# Reading an antibody interface on an Lrp/AsnC regulator

A tyrosine, with its broad ring and polar tip, sits on a helix of our target, an Lrp/AsnC family transcriptional regulator from the Rhizobium/Agrobacterium group. The binder is an antibody Fv. All structures and outcomes here are computed predictions, with no assay behind them.

Target: MKPIFVQLRCAPGKTYEVADAIYKTELVSELYSTSGDWDLLLKIYLPEGEEIGKFVNEKIASIAGIERSLTTLTFTAF

Starting binder: VH: EVQLQQSGAELVRPGASVKLSCTASGFTFTNDAAHWVKQRPEQGLEWIGRILITRGLTRYAPKFQDKATITADTSSNTAYLQLSSLTSEDTAVYYCTRSIPEFPRVMGYWGQGTTLTVSS VL: DIQMTQTTSSLSASLGDRVTISCRASQDISGFLNWYQQKPDGTVKLLIYYASNLQSGVPSRFSGSGSGTDYSLTISNLEQEDIATYFCQQSNKFPSTFGGGTKLEIK

Folding the sequences together gives this model.
């Protein structure tokens, strides 16, 4: 089973509030704050055949305080 | 190896409270949840609630909101289920569980179960 | 709450058989479906998580499939140790809910 990664840009001052909301969903395997243009990095495992864009929109991007998201698919683990 | 050891069987009277325990060994997970599950004969399995161990955050199924209190002691790696105002409907086997790595919603490891009998 | 239905409450099969246990959700659970085995002594183990992923240490004769509302557990080449009750459980929406169980006996 391969993960996806989601990077989030949060509204000013909202990063910890967003991180807490994501943690409480129990859908994210790992959650980190990051430096640079993105504020949070999420590692997520999804059931096979699940629509990734729909999942992210309904379960992640809908959380208040998120301004942008970027989803990165994975193909091969080395 | 992950092992969960639950406290022993309880025989209690209606109206009392009880606190069940579940001690885990072999855990190194950062995103770990402990769940409690009730099993009555003829009624199957019911999810009671869970605690997110690291931050102590609880969530309960609505029917258990006023019945159950879940706590944890990270220093002893022990989760607790307290049941209040006991009635005969609380007679059941209670299982504790811990999540598998990476999947807080998946009950990967189960204790042996604790039998609670509520009898006058 | 999402109701989980296992319409077959018990079934009998012979050693070496292939059996399939069905589980239906009252609404789409998007593959967030787990399978558990409860032995007669009360011991419970996770078999399958997220519909089709085999838990570590579970024999490969166990497999899971399905999507949406319809899911199944298949046991190929039945062995004596497979005498148990099998429960499905959805973890898509709060509160998590279980099917009623399917008791498997070996004739």
């Amino acid at each position: 089973m391969k993960p996806i990664f989601v990077q989030l840009r949060c509204a000013p001052g909202k990063t910890y509030e967003v991180a807490d909301a994501i943690y409480k969903t129990e859908l994210v395997s790992e959650l980190y704050s990051t430096s640079g243009d993105w504020d949070l990095l999420l590692k997520i495992y999804l059931p096979e055949g699940e629509e990734i864009g729909k999942f992210v929109n309904e379960k992640i991007a809908s959380i208040a305080g998120i301004e942008r998201s970027l989803t990165t698919l994975t193909f091969t683990a080395f | 190896e992950v092992q969960l050891q639950q406290s022993g069987a309880e025989l209690v009277r209606p109206g009392a409270s009880v606190k069940l325990s579940c001690t885990a060994s072999g855990f190194t997970f950062t995103n770990d949840a402990a769940h409690w599950v009730k099993q009555r004969p003829e009624q199957g399995l019911e999810w009671i609630g869970r605690i997110l161990i690291t931050r102590g955050l609880t969530r309960y199924a609505p029917k258990f909101q006023d019945k159950a209190t879940i706590t944890a002691d990270t220093s002893s790696n022990t989760a607790y289920l307290q049941l209040s105002s006991l009635t005969s409907e609380d007679t059941a086997v209670y299982y504790c569980t811990r999540s598998i790595p990476e999947f807080p919603r998946v009950m990967g490891y189960w204790g042996q179960g604790t039998t609670l009998t509520v009898s006058s | 709450d999402i109701q989980m239905t296992q319409t077959t409450s018990s079934l009998s099969a012979s050693l070496g058989d292939r059996v399939t246990i069905s589980c239906r959700a009252s609404q789409d659970i998007s593959g967030f479906l787990n399978w558990y085995q409860q032995k007669p002594d009360g011991t419970v183990k996770l078999l399958i998580y997220y519909a089709s992923n085999l838990q570590s240490g579970v024999p490969s004769r166990f497999s899971g499939s399905g999507s949406g509302t319809d899911y199944s557990l298949t046991i190929s080449n039945l062995e004596q140790e497979d005498i148990a009750t099998y429960f499905c459980q959805q973890s898509n929406k709060f509160p998590s809910t279980f099917g009623g169980g399917t008791k498997l006996e070996i004739k």

Binder residues are marked HC (heavy chain) or LC (light chain) and numbered sequentially along each; unmarked residues are the target's. Initially, CDR-H2 covers helical Asp20, Tyr23 and Lys24, CDR-H3 spans the Glu26 loop and Ser29 strand, and LC meets Met1, Leu27 and Pro47. The starting binder is the first running best.

## HC arginine 55 to glutamine, LC phenylalanine 32 to leucine

Is this variant worth ordering: better or worse than the running best?

Far worse; predicted binding drops sharply. Neutral HC Gln55 trades the Asp20 salt bridge for a hydrogen bond to Tyr23, while the smaller LC Leu32 keeps Pro47 but loses Leu27. Either loss could be responsible.

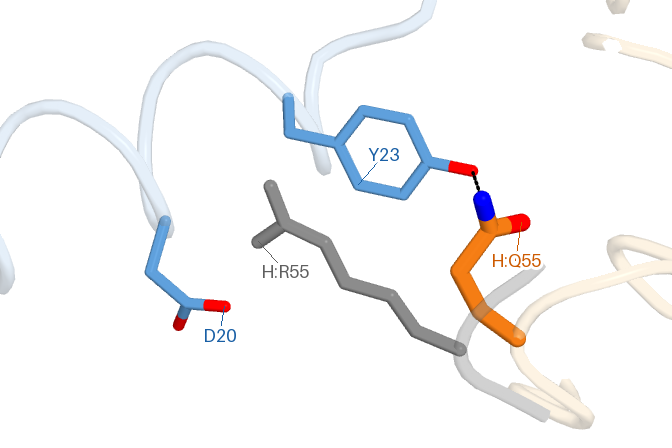
HC arginine 55 to glutamine near Asp20 and Tyr23, with the old side chain gray, the new orange and target residues blue. Dashes in these pictures mark polar contacts in a single prediction; some don't hold up in repeat predictions, and the text doesn't count them.

## HC phenylalanine 103 to histidine, HC proline 104 to leucine

True or false: this variant no longer binds as well as the running best?

False; it is predicted to bind about as well. These CDR-H3 replacements still rest against Tyr45 and Glu26, respectively. HC His103 loses Met1, apparently a dispensable contact.

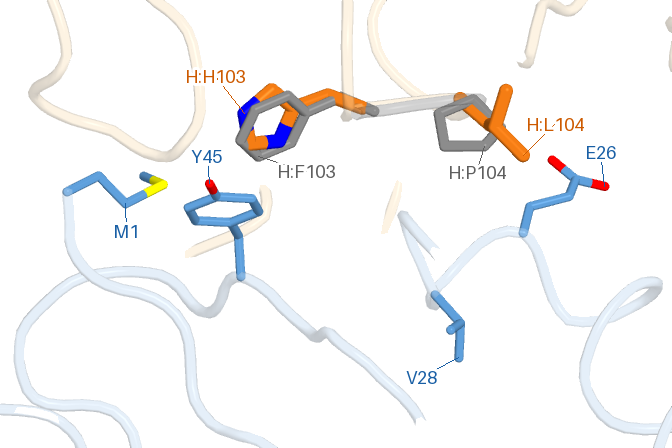
HC phenylalanine 103 to histidine and proline 104 to leucine, with Met1, Glu26, Val28 and Tyr45.

## HC glutamate 102 to proline, HC phenylalanine 103 to leucine, LC phenylalanine 32 to lysine

Say we engineer these in: gain, loss or no real change?

A large predicted loss. The complex cannot be placed reliably, so any explanation is tentative. Proline could distort the backbone that bonds to Ser29, and the rings contacting Tyr45 and Pro47 are gone.

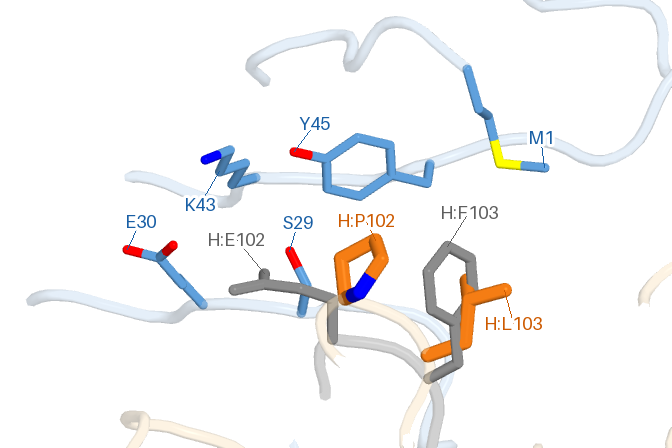
HC glutamate 102 to proline and phenylalanine 103 to leucine, with Met1, Ser29, Glu30 and Tyr45.

## HC leucine 57 to methionine, HC glutamate 102 to leucine

Would binding get stronger with these swaps?

No, predicted binding stays about the same. HC Met57 covers Tyr23 and Lys24 as leucine does. HC Leu102 keeps the backbone bond to Ser29 and removes a negative charge beside Glu30, but loses Tyr45.

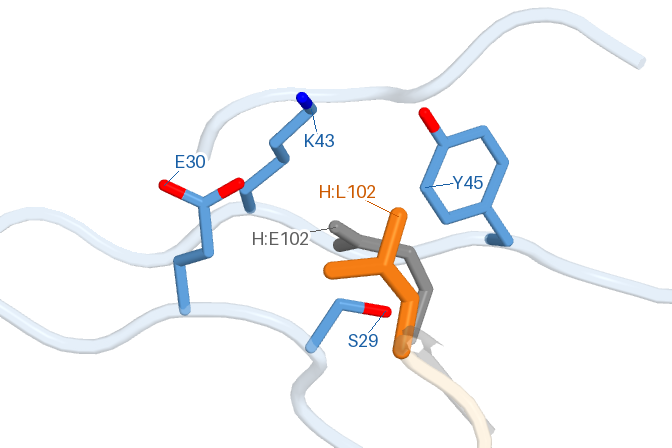
HC glutamate 102 to leucine, with Ser29, Glu30, Lys43 and Tyr45.

## HC histidine 35 to arginine, HC threonine 54 to valine

What would you expect against the target?

Expect stronger binding, probably. The histidine in CDR-H1 makes no lasting contact, whereas the long, positive HC Arg35 joins HC Arg50 in salt-bridging Glu26. Position 54 only grazes Tyr23 either way, so the bridge is the likelier cause, though nearby backbone bonds also shift. This becomes the running best.

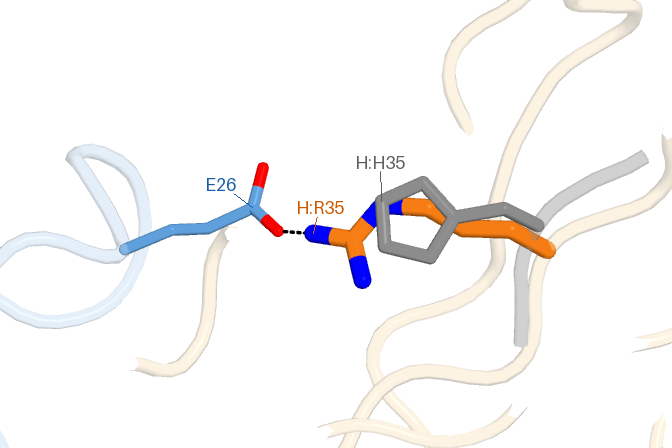
HC histidine 35 to arginine, with Glu26.

## HC leucine 52 to lysine, HC arginine 105 to glutamine

Should these swaps go into affinity maturation?

No; they greatly undermine predicted binding. HC Lys52 adds a Glu26 salt bridge, but may crowd positive charge where leucine offers nonpolar packing. HC Gln105 loses both Leu27 and the hydrogen bond to the Thr25 backbone.

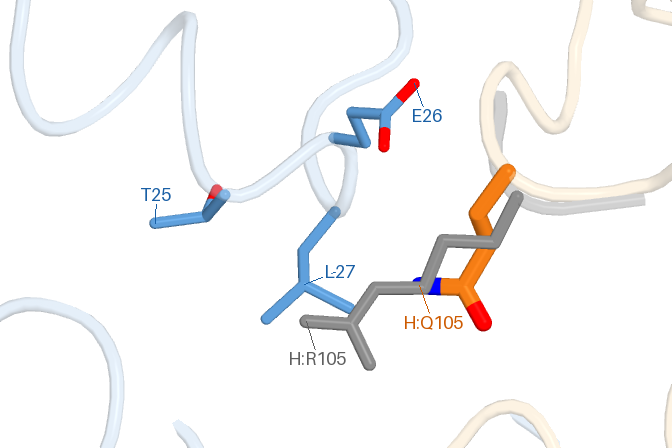
HC arginine 105 to glutamine, with Thr25, Glu26 and Leu27.

## HC leucine 57 to phenylalanine, LC asparagine 92 to tyrosine

If we order this variant, should it bind better or worse?

Better; predicted binding improves. The broader HC Phe57 covers Asp20 as well as Tyr23 and Lys24, and HC Arg50 gains a bond to the Lys24 backbone. LC Tyr92 makes no consistent contact, so fuller helix coverage probably explains the gain. Both swaps join the running best.

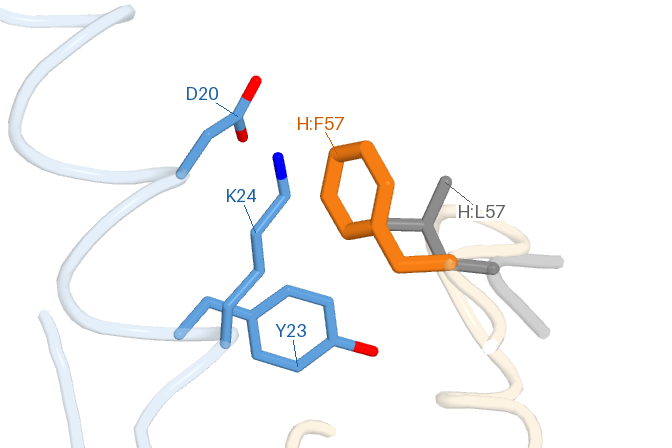
HC leucine 57 to phenylalanine, with Asp20, Tyr23 and Lys24.

## HC phenylalanine 57 to leucine, HC proline 104 to methionine

True or false: this variant binds less well than the running best?

True, it is predicted to bind less well. HC Leu57 retains only Lys24, and HC Asn31 loses its bond to the Val28 backbone. HC Met104 adds Tyr23 contact, apparently too little to compensate.

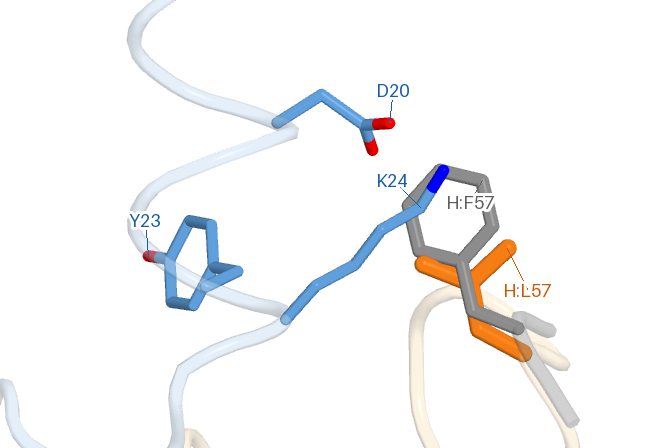
HC phenylalanine 57 to leucine, with Asp20, Tyr23 and Lys24.

## HC asparagine 31 to lysine, LC phenylalanine 32 to histidine

With these built in, is there a gain, a loss or no real change?

No real change is predicted. HC Lys31 gives up bonds to the Val28 and Ser29 backbone but contacts Glu30. LC His32 keeps a ring against Pro47 and trades Leu27 for a hydrogen bond to Glu50. The exchanges may cancel.

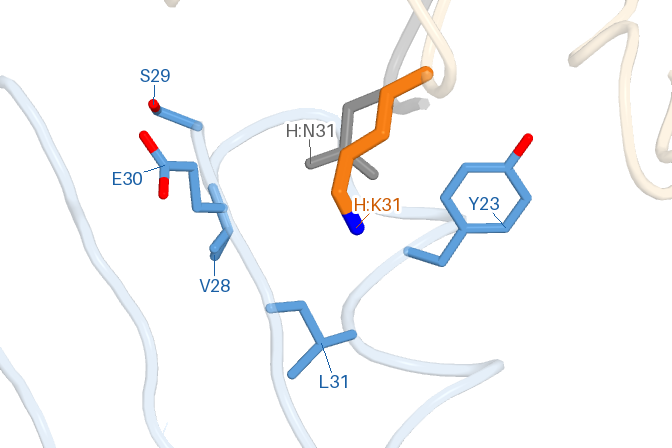
HC asparagine 31 to lysine, with Tyr23, Val28, Ser29 and Glu30.

## HC valine 54 to isoleucine, HC proline 104 to glycine, LC phenylalanine 32 to threonine

If the binder carries these, does binding strengthen?

No, it is predicted to weaken instead. HC Ile54 preserves the backbone bond to Tyr23, but HC Gly104 scarcely reaches Glu26, and LC Thr32 loses Leu27 and Pro47. The smaller residues probably leave gaps.

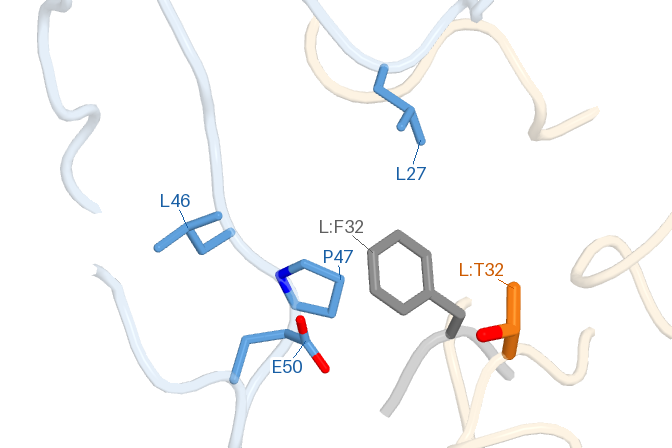
LC phenylalanine 32 to threonine, with Leu27, Leu46, Pro47 and Glu50.

## HC valine 54 to arginine, HC arginine 55 to lysine, HC glutamate 102 to aspartate

What should we expect from this combination?

Expect stronger binding, most likely. HC Arg54 adds packing against Tyr23, while HC Lys55 keeps the Asp20 bridge and gains a backbone bond to Tyr23. The shorter HC Asp102 bonds Ser29 through its side chain instead of its backbone, giving up a Lys43 salt bridge. No single swap can take the credit; all enter the running best.

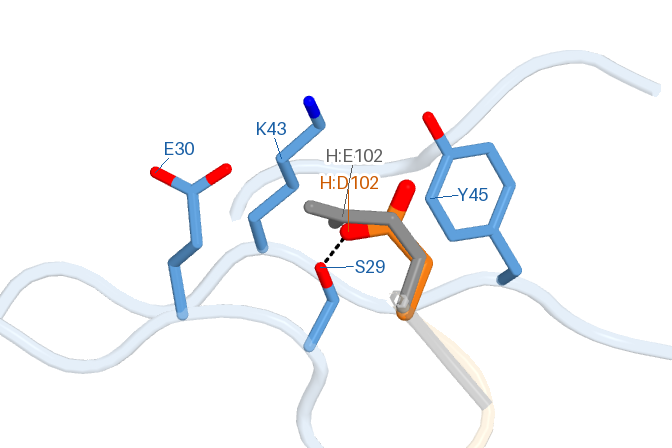
HC glutamate 102 to aspartate, with Ser29, Glu30, Lys43 and Tyr45.

## HC arginine 35 to tyrosine, HC leucine 52 to arginine, LC tyrosine 92 to asparagine

Do these belong in affinity maturation?

No; predicted binding falls steeply. HC Tyr35 replaces the Glu26 salt bridge with a hydrogen bond. HC Arg52 bonds to the Tyr23 backbone but loses Lys24; as with lysine, charge may suit this spot poorly. LC Asn92 merely brushes Lys59.

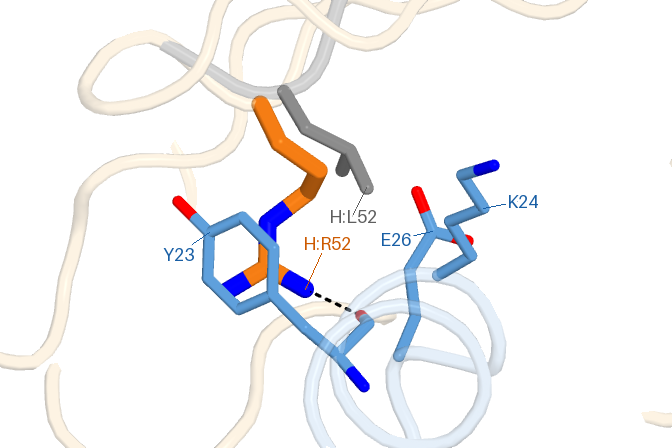
HC leucine 52 to arginine, with Tyr23, Lys24 and Glu26.

## HC phenylalanine 57 to glutamate, HC aspartate 102 to threonine

Before ordering it, would you rate this variant better or worse?

Worse; predicted binding drops. HC Glu57 touches only Lys24 and brings negative charge toward Asp20. HC Thr102 still contacts Tyr45 and bonds Ser29, now through its backbone, so the missing ring is the likelier cause.

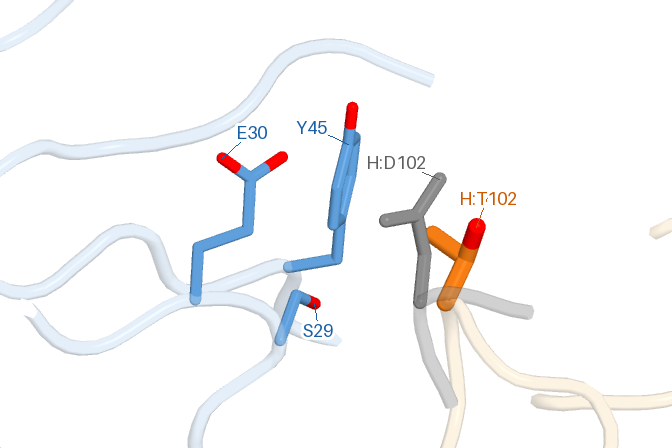
HC aspartate 102 to threonine, with Ser29, Glu30 and Tyr45.

## HC threonine 30 to isoleucine, LC phenylalanine 32 to tryptophan

True or false: this variant falls short of the running best?

False; predicted binding is about equal. HC Ile30 loses a marginal Tyr23 contact. LC Trp32 keeps Leu27 and Pro47, adds Leu46 and hydrogen-bonds Glu50. These extra contacts bring no clear gain, perhaps because HC Asn31 loses its Val28 bond.

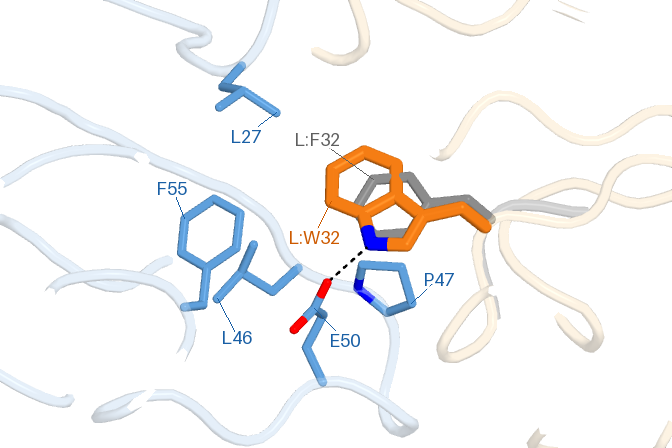
LC phenylalanine 32 to tryptophan, with Leu27, Leu46, Pro47 and Glu50.

## HC threonine 30 to asparagine, HC arginine 35 to lysine

Say we make these swaps: gain, loss or neither?

Neither, by prediction. HC position 30 still only skims Tyr23, and HC Lys35 preserves the Glu26 salt bridge, suggesting that either positive side chain serves.

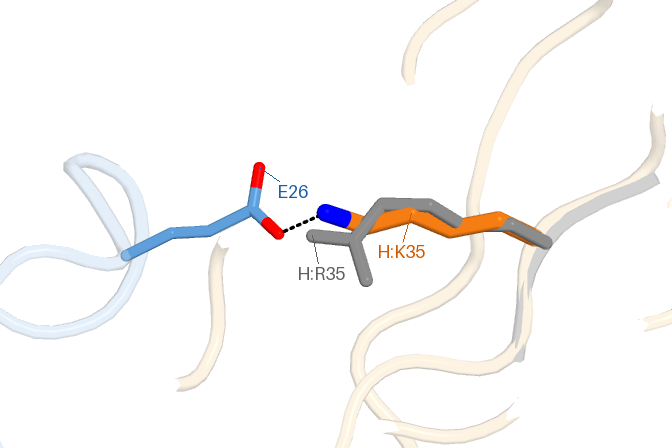
HC arginine 35 to lysine, with Glu26.

## What this target wants from a binder

The overall best comes from the round that introduces HC Arg54, Lys55 and Asp102, and retains HC Arg35, HC Phe57 and LC Tyr92. It is predicted to bind far better than the start, with a confidently modelled interface.

Final binder: VH: EVQLQQSGAELVRPGASVKLSCTASGFTFTNDAARWVKQRPEQGLEWIGRILIRKGFTRYAPKFQDKATITADTSSNTAYLQLSSLTSEDTAVYYCTRSIPDFPRVMGYWGQGTTLTVSS VL: DIQMTQTTSSLSASLGDRVTISCRASQDISGFLNWYQQKPDGTVKLLIYYASNLQSGVPSRFSGSGSGTDYSLTISNLEQEDIATYFCQQSYKFPSTFGGGTKLEIK

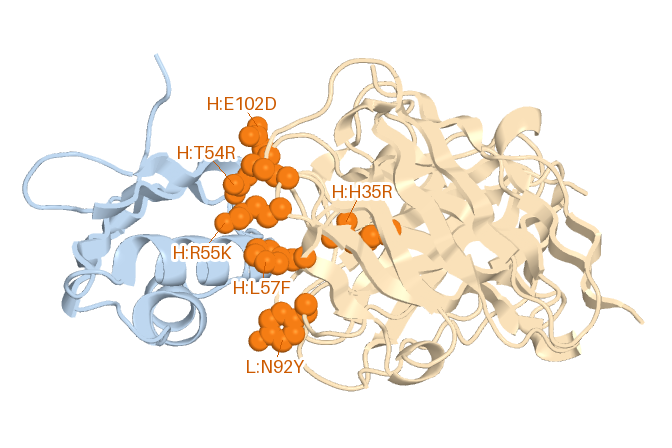
The final complex, with the target pale blue, the binder pale orange and side chains that differ from the start as orange spheres.

Every round combines swaps, so individual preferences are inferences. The predictions favor positive charge at HC 35, alongside HC Arg50, for Glu26, and at HC 55 for Asp20. They favor covering the Tyr23 helix with HC Leu52, Arg54 and Phe57, keeping HC Arg105 against the Thr25 backbone and Leu27, and placing an aromatic ring at LC 32 against Pro47.

HC 30 and 31 appear tolerant, as does HC 102 while the Ser29 bond survives. The predictions argue against positive charge at HC 52, glutamate at HC 57, proline at HC 102, glycine at HC 104 and nonaromatic replacements at LC 32.